# Trial-by-trial changes to an antibody against a Kaiserbacteria phosphopantetheinyl transferase domain

The target is the 4'-phosphopantetheinyl transferase domain-containing protein from Candidatus Kaiserbacteria.

Target sequence: MNIGIDIVRISRVEEMLRDPVRAGEVFAPEEMTADIQTMAGRFAAKEAYFKAVGEKRDWKSVLVLKHEGGMPYLVCPEENRAKVSISHDGDYATAIVLIE

Starting antibody, heavy and light variable domains, each numbered sequentially: VH: EVQLVESGGGLVQPGGSLRLSCAASGFTFSDDLMSWVRQAPGKGLEWVSVIASEDLIAYADSVKGRFTISRHNSKNTLYLQMNSLRAEDTAVYYCARNENFTYVWGQGTTVTVSS VL: DIVMTQSPSFLSASVGDRVTITCRASQGVSLSLAWYQQKPGKAPKLLIYAISYLASGVPSRFSGSGSGTEFTLTISSLQPEDFATYYCQQSYSLSSYTFGQGTKLEIK

Predicted starting complex, target first:
């Protein structure tokens, strides 16, 4: 069982999203939305995932999606063993990933 | 229920222009990734354009500089402005919601570019 | 652009048969691989997303697998309503989405 956590300034992700090439290196199109807070949360979730697996992988080897109702989930090689929670407050987004 | 209805197709001469509309209902339009996909008669599917936000827009090489995707969030409407039309642009044009691999496709609108 | 090549382009099979359609990408697409079904005169319908995830309302006889550059769609027991054209699609980056050329499946 491994745990990763990350915190990111929302403005950092907002700046990255102004460059489609750079955004496309990190996010699959199906992860993209106009809601900057959501995108910052997804970025933090990918960083937390890499910490939980213990290595940096291709950014798009994990997808951060959401169920109807808004609850986030991961599509990744660890499948349903990987769980995620995302929060934001003020200028920051944070995510925690657990791999059982 | 999520619905997408395309309109604005028709017959147009080469070099002409058309504006396609896609009316959306049943979801929060302003946040969703939206796209246009076309299908020429008897051919496969071809992606045309996608919009996630004002800063995140992309086009297929075959339409760059001629087509412009846009959205009007208060009207729940996606647009495709097609200029300098060519015979090879003849197709059924679908609008689609692609965010989160959650998809809804419209019924399509037919564009015919012919002399 | 990432070229998606489907095999076979045309397939004829009987009800009850197991059918496999293959899609090969010219470079890795990671998890960004989907399968669509399209019946004549209708819009495409999503079957499989992210390689192997079954879309809502899709019968369990459909399954997807693969990794890297090679992917498959399997129908475990073909039904009469499964005659259609099947497309794979990659969506690895915002600047390019590409579809395979399609596989037309006819039911004997």
């Amino acid at each position: 069982m491994n745990i990763g956590i990350d915190i990111v300034r929302i403005s950092r992700v907002e700046e990255m999203l102004r460059d489609p090439v750079r955004a496309g290196e990190v996010f699959a199109p199906e992860e993209m939305t106009a809601d900057i807070q959501t995108m910052a949360g997804r970025f933090a979730a990918k960083e937390a995932y890499f910490k939980a697996v213990g290595e940096k992988r291709d950014w798009k080897s994990v997808l951060v999606l959401k169920h109807e109702g808004g609850m986030p989930y991961l599509v990744c090689p660890e499948e349903n063993r990987a769980k995620v929670s995302i929060s934001h407050d003020g200028d920051y987004a944070t995510a925690i990933v657990l791999i059982e | 229920e999520v619905q997408l209805v395309e309109s604005g197709g028709g017959l147009v001469q080469p070099g002409g222009s058309l504006r396609l509309s896609c009316a959306a209902s049943g979801f929060t339009f302003s946040d969703d990734l939206m796209s246009w996909v076309r299908q020429a008669p008897g051919k496969g599917l071809e992606w045309v354009s996608v919009i996630a936000s004002e800063d995140l827009i992309a086009y297929a090489d075959s339409v760059k500089g001629r087509f412009t995707i846009s959205r009007h969030n208060s009207k729940n409407t996606l647009y495709l402005q097609m200029n300098s039309l060519r015979a090879e642009d003849t197709a059924v044009y679908y609008c689609a919601r692609n965010e989160n691999f959650t998809y809804v496709w419209g019924q399509g609108t037919t564009v015919t570019v012919s002399s | 652009d990432i070229v998606m090549t489907q095999s076979p382009s045309f397939l004829s099979a009987s009800v009850g048969d197991r059918v496999t359609i293959t899609c090969r990408a010219s470079q890795g697409v990671s998890l960004s691989l989907a399968w669509y079904q399209q019946k004549p005169g209708k819009a495409p319908k999503l079957l499989i997303y992210a390689i192997s995830y079954l879309a809502s309302g899709v019968p369990s006889r459909f399954s997807g697998s693969g990794s890297g550059t090679e992917f498959t769609l399997t129908i475990s027991s073909l039904q009469p309503e499964d005659f259609a054209t099947y497309y794979c699609q990659q969506s690895y980056s915002l600047s390019s989405y590409t579809f395979g050329q399609g596989t037309k499946l006819e039911i004997k």

Every structure, contact and binding effect described here was computed by a model, and none has been tested at the bench.

## Trial 1: light Ser91 to Arg

The first mutation was light Ser91 to Arg, in the third light-chain loop, CDR-L3. In the starting design, which served as the first template, this small serine made a hydrogen bond to the target's Glu30.

Here is what the mutation was predicted to do to this binder: it lowered affinity by a large margin. The template stayed as it was.

The model could not place the arginine complex with any confidence, so there are no new contacts to read. On charge alone, arginine should have suited Glu30. The likelier problem is size: a long side chain had to go where a very small one had been.

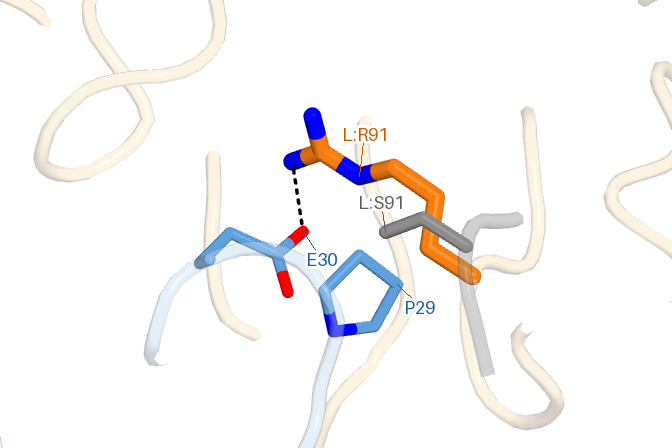
Light Ser91 to Arg, with the old side chain in gray, the new one in orange, and the target's Pro29 and Glu30 in blue. The close-ups each come from a single predicted structure, whose polar contacts are dashed; a bond that most other predictions lack is treated as absent in the text.

## Trial 2: heavy Asn100 to Ile

The second trial moved to the third heavy-chain loop, CDR-H3, with heavy Asn100 to Ile. The asparagine was busy. Its backbone shared a hydrogen bond with the backbone of the target's Glu30, while its side chain hydrogen-bonded to the backbone of the target's Lys66 and lay against that same lysine.

With isoleucine at this position, predicted binding came out far weaker than for the template, which was kept.

Again the model settled on no reliable arrangement. Isoleucine is close to asparagine in bulk but has no polar group in its side chain, so it could not replace the hydrogen bond to Lys66. That loss is the probable reason for the drop.

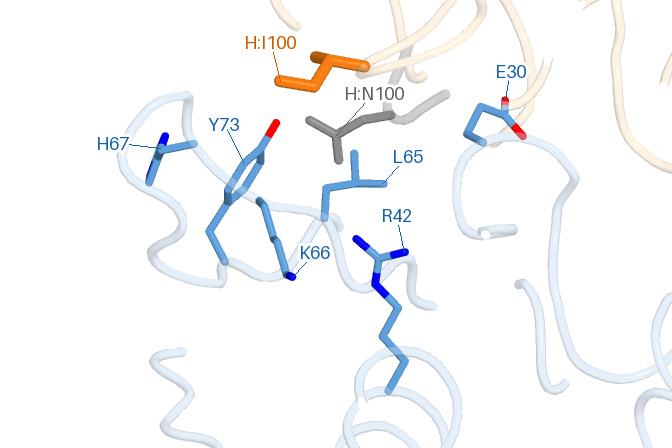
Heavy Asn100 to Ile, shown with the target's Glu30, Arg42, Leu65, Lys66, His67 and Tyr73.

## Trial 3: heavy Leu56 to Phe

Heavy Leu56 sits in the second heavy-chain loop, CDR-H2. In the template it rested against the target's Leu17 and Pro20, a greasy side chain on a greasy surface. The mutation was to Phe, which is also greasy but larger and flat.

A binder given this mutation would be expected to bind the target worse. The template was unchanged.

The phenylalanine was not short of contacts in the model. It kept Pro20, gave up Leu17, and reached the target's Ala23 and Met32. Its neighbors shifted too: heavy Leu33 gained contact with Met32, while light Leu94 lost its own. One inference is that the bulkier ring disturbed a well-fitted patch, so that new contacts came at the expense of old ones.

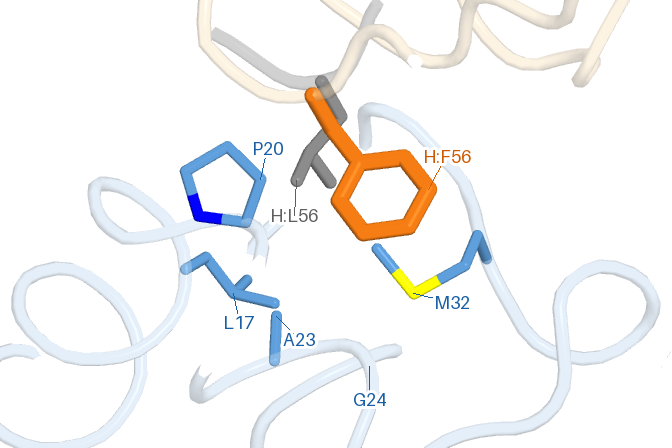
Heavy Leu56 to Phe, shown with the target's Leu17, Pro20, Ala23, Gly24 and Met32.

## Trial 4: light Leu31 to Trp

Light Leu31, in the first light-chain loop, CDR-L1, lay against four target residues: Ser61, Val62, Leu63 and Val75. The mutation was to Trp, the largest side chain available, which is mostly greasy but carries one polar N-H group.

The predicted effect on this binder was higher affinity. Light Trp31 was carried forward into a new template.

In the model, the tryptophan held on to Ser61, Leu63 and Val75, let go of Val62, and extended to the target's Cys76 and Pro77. Its side chain also formed a hydrogen bond to the backbone of Ser61. Elsewhere, heavy Leu56 lost its contact with Leu17. The likely benefit is that a broad aromatic side chain covered more of this mostly nonpolar strip while also satisfying a polar group beside it.

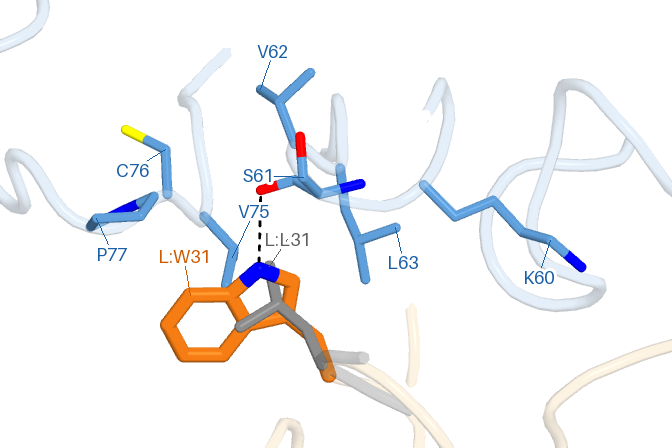
Light Leu31 to Trp, shown with the target's Lys60, Ser61, Val62, Leu63, Val75, Cys76 and Pro77.

## Trial 5: light Leu94 to Phe

Light Leu94, in CDR-L3, nestled against the target's Pro29 and Met32. This trial replaced it with Phe, again exchanging a compact greasy side chain for a larger aromatic one.

With the mutation, predicted binding came out weaker than for the template, and light Leu94 was retained.

The phenylalanine still met Met32 but exchanged Pro29 for the target's Pro20. Light Ser91 then came into contact with Pro29. The total amount of greasy contact hardly explains the loss. More probably, the larger ring could not settle into the space the leucine had filled.

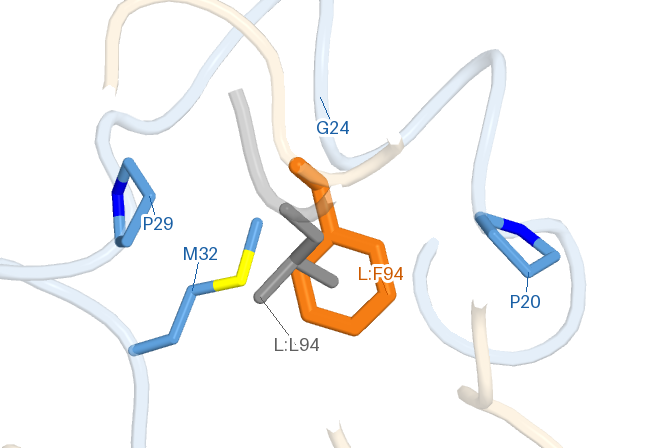
Light Leu94 to Phe, shown with the target's Pro20, Gly24, Pro29 and Met32.

## Trial 6: heavy Asn98 to Val

Heavy Asn98 lies near the start of CDR-H3, at the edge of the interface, where it made only slight contact with the target's Glu30. The mutation to Val removed a polar side chain and put a small greasy one in its place.

If the binder were given this mutation, it would likely bind the target worse, according to the prediction. The template stood.

The valine had the same slight contact with Glu30, so the contacts do not account for the result. An effect on the shape of the loop is possible, but nothing in the model's contacts shows one.

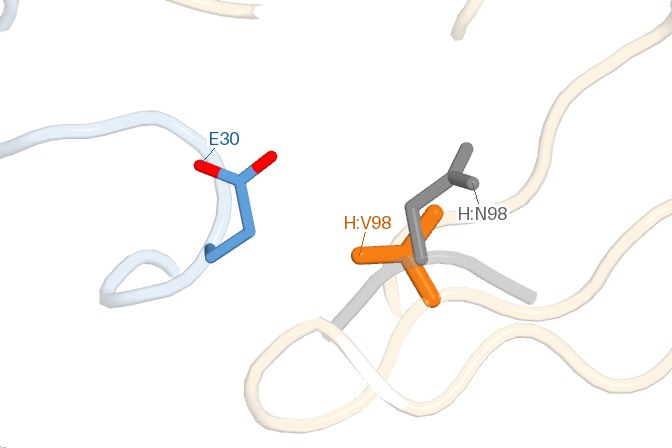
Heavy Asn98 to Val, shown with the target's Glu30.

## Trial 7: heavy Asn100 to Leu

This trial returned to heavy Asn100, this time with Leu. In the current template the asparagine still shared its backbone hydrogen bond with Glu30 and still used its side chain to hydrogen-bond to the backbone of Lys66. It lay against the target's Leu65 as well as Lys66.

The mutation's computed effect was to lower affinity sharply, and heavy Asn100 stayed.

As with isoleucine, the model found no arrangement it could trust. Leucine and isoleucine differ in shape but share the lack of a polar group. That makes the missing polarity a more likely culprit than the particular outline of either side chain.

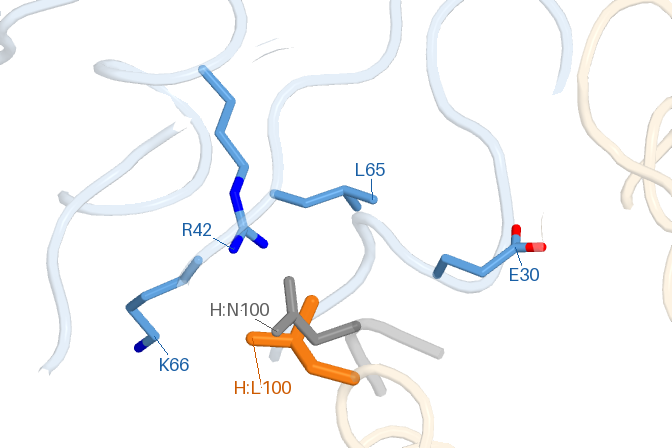
Heavy Asn100 to Leu, shown with the target's Glu30, Arg42, Leu65 and Lys66.

## Trial 8: heavy Leu56 to Phe with light Ser30 to Phe

Two mutations were made together. Heavy Leu56 to Phe was tried again, now in the template carrying light Trp31, where the leucine touched only Pro20. Alongside it came light Ser30 to Phe in CDR-L1. That serine's side chain made a hydrogen bond to the backbone of the target's Lys60.

With the pair in place, predicted binding came out weaker than for the template, and neither mutation was carried forward.

Heavy Phe56 now touched Leu17 and Ala23 but no longer Pro20. Light Phe30 gave up the hydrogen bond and lay against the target's Asp58, Lys60 and Ser61. The trial cannot say which mutation did the harm. Heavy Phe56 is a reasonable suspect, since it was also predicted to weaken binding on its own in the starting design, but light Phe30 had not been tested alone.

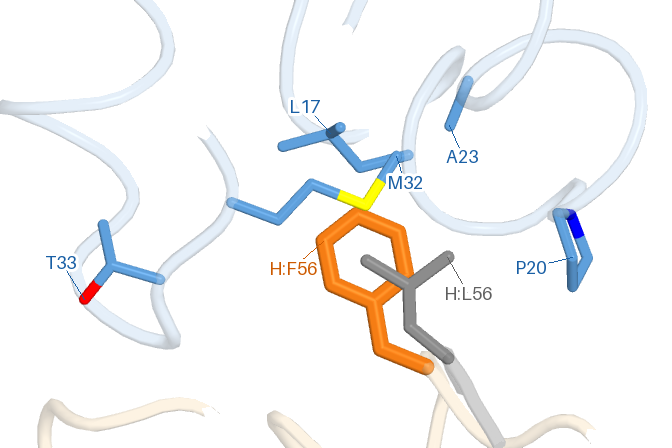
Heavy Leu56 to Phe, shown with the target's Leu17, Pro20, Ala23, Met32 and Thr33.

## Trial 9: heavy Asp55 to Tyr

Heavy Asp55, next door in CDR-H2, had only light contact with the target's Leu17, Arg18 and Pro20. The mutation to Tyr exchanged a small negative side chain for a large aromatic one.

If given this mutation, the binder would likely bind the target no differently. The template was kept.

The tyrosine lay more firmly against Arg18, and heavy Leu56 regained its contact with Leu17. These gains may have been offset by the loss of a negative charge near the positively charged arginine.

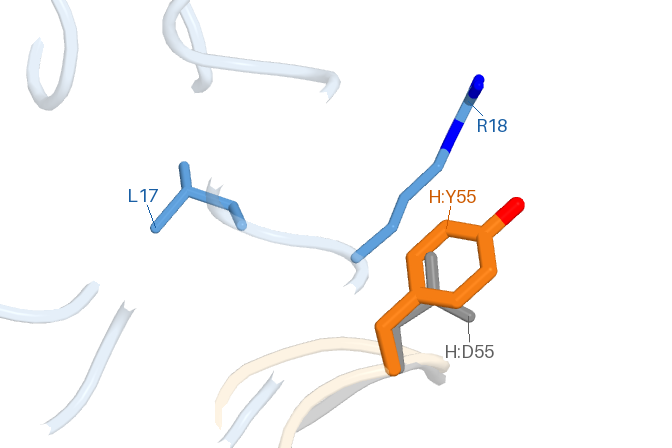
Heavy Asp55 to Tyr, shown with the target's Leu17 and Arg18.

## Trial 10: heavy Asp55 to Gly

The same aspartate, with the same light contacts to Leu17, Arg18 and Pro20, was next changed to Gly, which has no side chain beyond a hydrogen.

Here is the predicted consequence for this binder: the mutation lowered affinity. Heavy Asp55 remained in the template.

Only a slight contact with Pro20 survived, and heavy Asn100 lost its contact with Leu65 some distance away. Read beside the tyrosine trial, this suggests that the position needs some side chain near Arg18. Tyrosine offered contact in place of charge, whereas glycine offered neither.

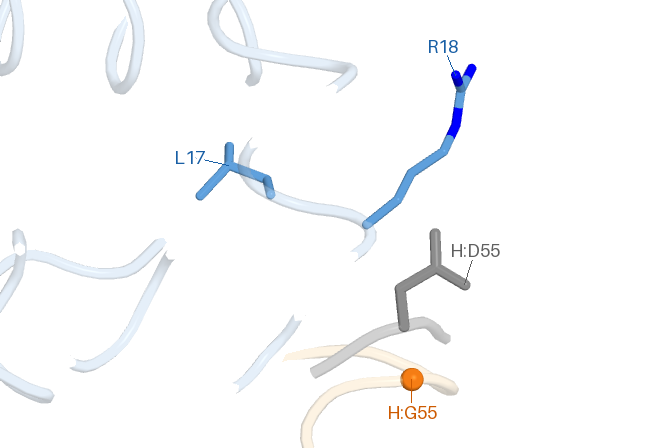
Heavy Asp55 to Gly, shown with the target's Leu17 and Arg18.

## Trial 11: heavy Asp31 to Ser

Heavy Asp31, in the first heavy-chain loop, CDR-H1, held the target through its backbone, with one hydrogen bond to Thr33 and another to the backbone of Ala34. Its negative side chain, however, sat close to the target's Asp35, which is also negative. The mutation to Ser removed that charge.

With serine there, predicted binding came out about equal to that of the template, which did not change.

Both backbone hydrogen bonds survived, the like charges were no longer paired, and heavy Leu56 touched Leu17 again. The backbone probably does most of the work at this position, and the repulsion seems to have cost little.

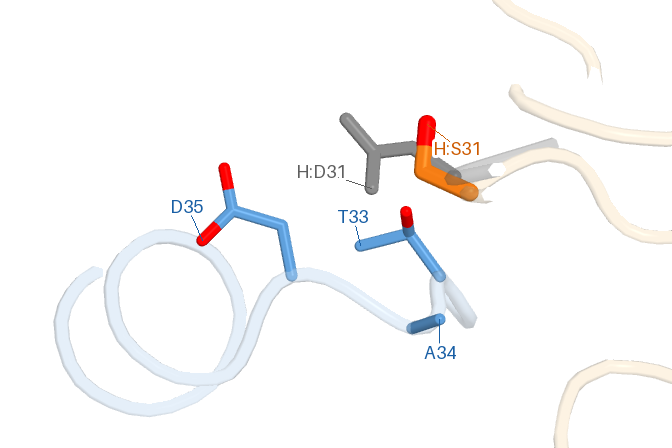
Heavy Asp31 to Ser, shown with the target's Thr33, Ala34 and Asp35.

## Trial 12: heavy Ala52 to Leu

Heavy Ala52, in CDR-H2, faced the target's Met32, Thr33 and Ala34 but was too short to make more than slight contact with them. The mutation to Leu lengthened the side chain and kept it greasy.

A binder given this mutation would be expected to bind the target better. Heavy Leu52 joined light Trp31 in a new template.

The leucine lay snugly against the same three residues. The simplest inference is that a medium-sized nonpolar side chain filled space that alanine had left underused.

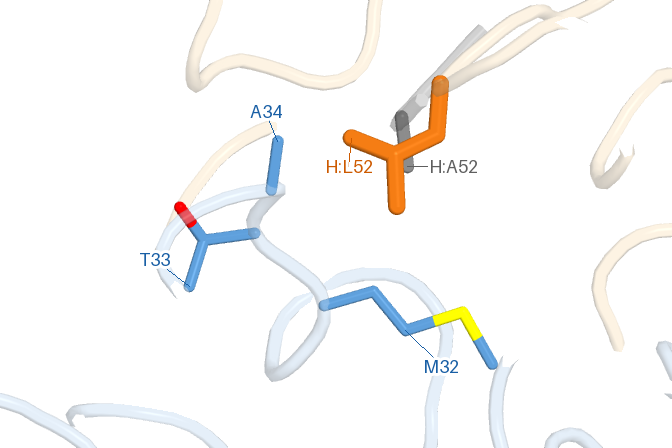
Heavy Ala52 to Leu, shown with the target's Met32, Thr33 and Ala34.

## Trial 13: heavy Glu99 to Met

Heavy Glu99, in CDR-H3, had slight contact with the target's Glu30, Met32 and Arg42. The mutation to Met kept the length roughly similar and removed the charge.

The prediction for this binder was unchanged affinity, so heavy Glu99 stayed for the time being.

The methionine moved against Thr33. The glutamate had been near one negative and one positive target residue, so losing its charge may have helped in one place and hurt in the other.

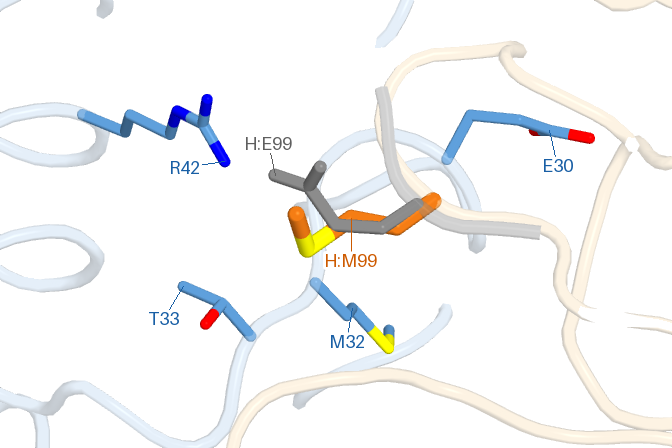
Heavy Glu99 to Met, shown with the target's Glu30, Met32, Thr33 and Arg42.

## Trial 14: heavy Glu99 to Pro with light Ser30 to Phe

Two mutations again came together. Heavy Glu99, with its slight contacts to Glu30, Met32 and Arg42, was changed to Pro. Light Ser30, whose side chain hydrogen-bonded to the backbone of Lys60, was changed to Phe as in trial 8, this time with heavy Leu56 left alone.

With the pair, predicted binding came out stronger than for the template, and both mutations were carried forward.

Heavy Pro99 kept only a slight contact with Glu30. Light Phe30 lay against Asp58, Lys60 and Ser61, just as it had before. Light Ser32 gained a hydrogen bond to Glu30, while heavy Asn100 lost both its hydrogen bond and its packing to Lys66. The broad contact made by light Phe30 is a plausible source of the gain, but proline was never tried alone, so the credit cannot be divided.

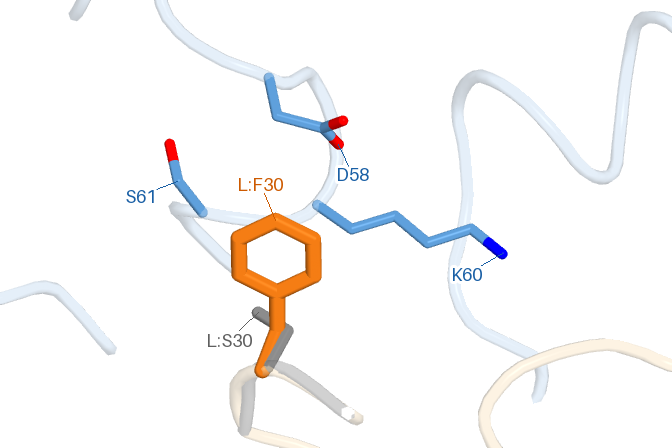
Light Ser30 to Phe, shown with the target's Asp58, Lys60 and Ser61.

## Trial 15: light Tyr92 to Trp

Light Tyr92, in CDR-L3, made a backbone hydrogen bond to Lys60 and laid its ring against the same lysine. The mutation to Trp substituted a larger aromatic side chain.

If the binder were given this mutation, it would likely bind the target no differently. Light Tyr92 was retained.

The tryptophan reproduced both interactions. Since the backbone bond and the aromatic contact were already there, the extra size apparently added nothing that mattered.

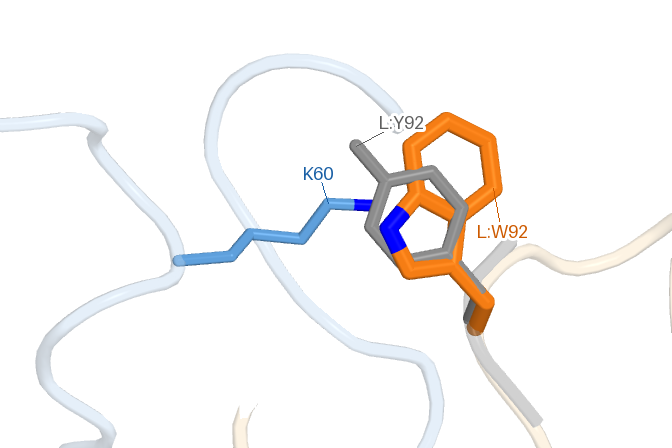
Light Tyr92 to Trp, shown with the target's Lys60.

## The final design

The best design overall was the template set in trial 14. It differs from the starting antibody by heavy Ala52 to Leu, heavy Glu99 to Pro, light Ser30 to Phe and light Leu31 to Trp. Its predicted binding was far stronger than that of the start, and the model was confident of its interface. In that model, heavy Asn100 kept its backbone hydrogen bond with Glu30 and formed another hydrogen bond, to the target's Arg42.

Final sequence: VH: EVQLVESGGGLVQPGGSLRLSCAASGFTFSDDLMSWVRQAPGKGLEWVSVILSEDLIAYADSVKGRFTISRHNSKNTLYLQMNSLRAEDTAVYYCARNPNFTYVWGQGTTVTVSS VL: DIVMTQSPSFLSASVGDRVTITCRASQGVFWSLAWYQQKPGKAPKLLIYAISYLASGVPSRFSGSGSGTEFTLTISSLQPEDFATYYCQQSYSLSSYTFGQGTKLEIK

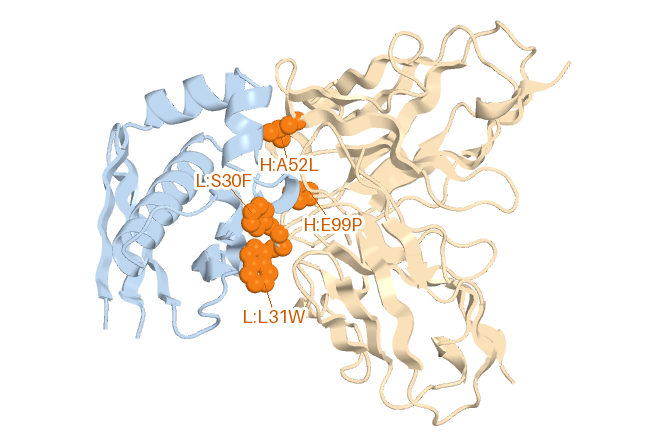
The whole final complex, with the target in pale blue, the binder in pale orange, and the side chains that differ from the start as orange spheres.

## What this target wants from a binder

The predictions favor a broad aromatic side chain at light position 31, where tryptophan covers the strip around Leu63, Val75, Cys76 and Pro77 and bonds to the backbone of Ser61. Phenylalanine at light position 30 looks promising beside Asp58, Lys60 and Ser61, though it won only alongside heavy Pro99 and lost alongside heavy Phe56. At light position 92, either tyrosine or tryptophan serves against Lys60.

On the heavy chain, the predictions favor leucine at position 52, against Met32, Thr33 and Ala34. Leucine is also the better choice at heavy position 56 and light position 94, where phenylalanine fared worse, although one of the two tests at position 56 included a second mutation. Greasy surface alone is therefore not enough; its size has to match the place.

Polar needs are more local. Heavy position 100 appears to need asparagine's polar side chain near Glu30, Lys66 and Arg42, since both greasy replacements were predicted to be severely harmful. Light position 91 favors a small serine beside Glu30 over a long arginine, despite the arginine's attractive charge. Heavy position 55 should keep a side chain near Arg18, with aspartate and tyrosine about equal and glycine worse. Heavy position 31 tolerates serine or aspartate, as its backbone makes the key bonds.

Two positions call for caution. At heavy position 98, asparagine is favored over valine for reasons the contacts do not reveal. At heavy position 99, methionine matched glutamate, while the value of proline remains tied to the mutation that came with it.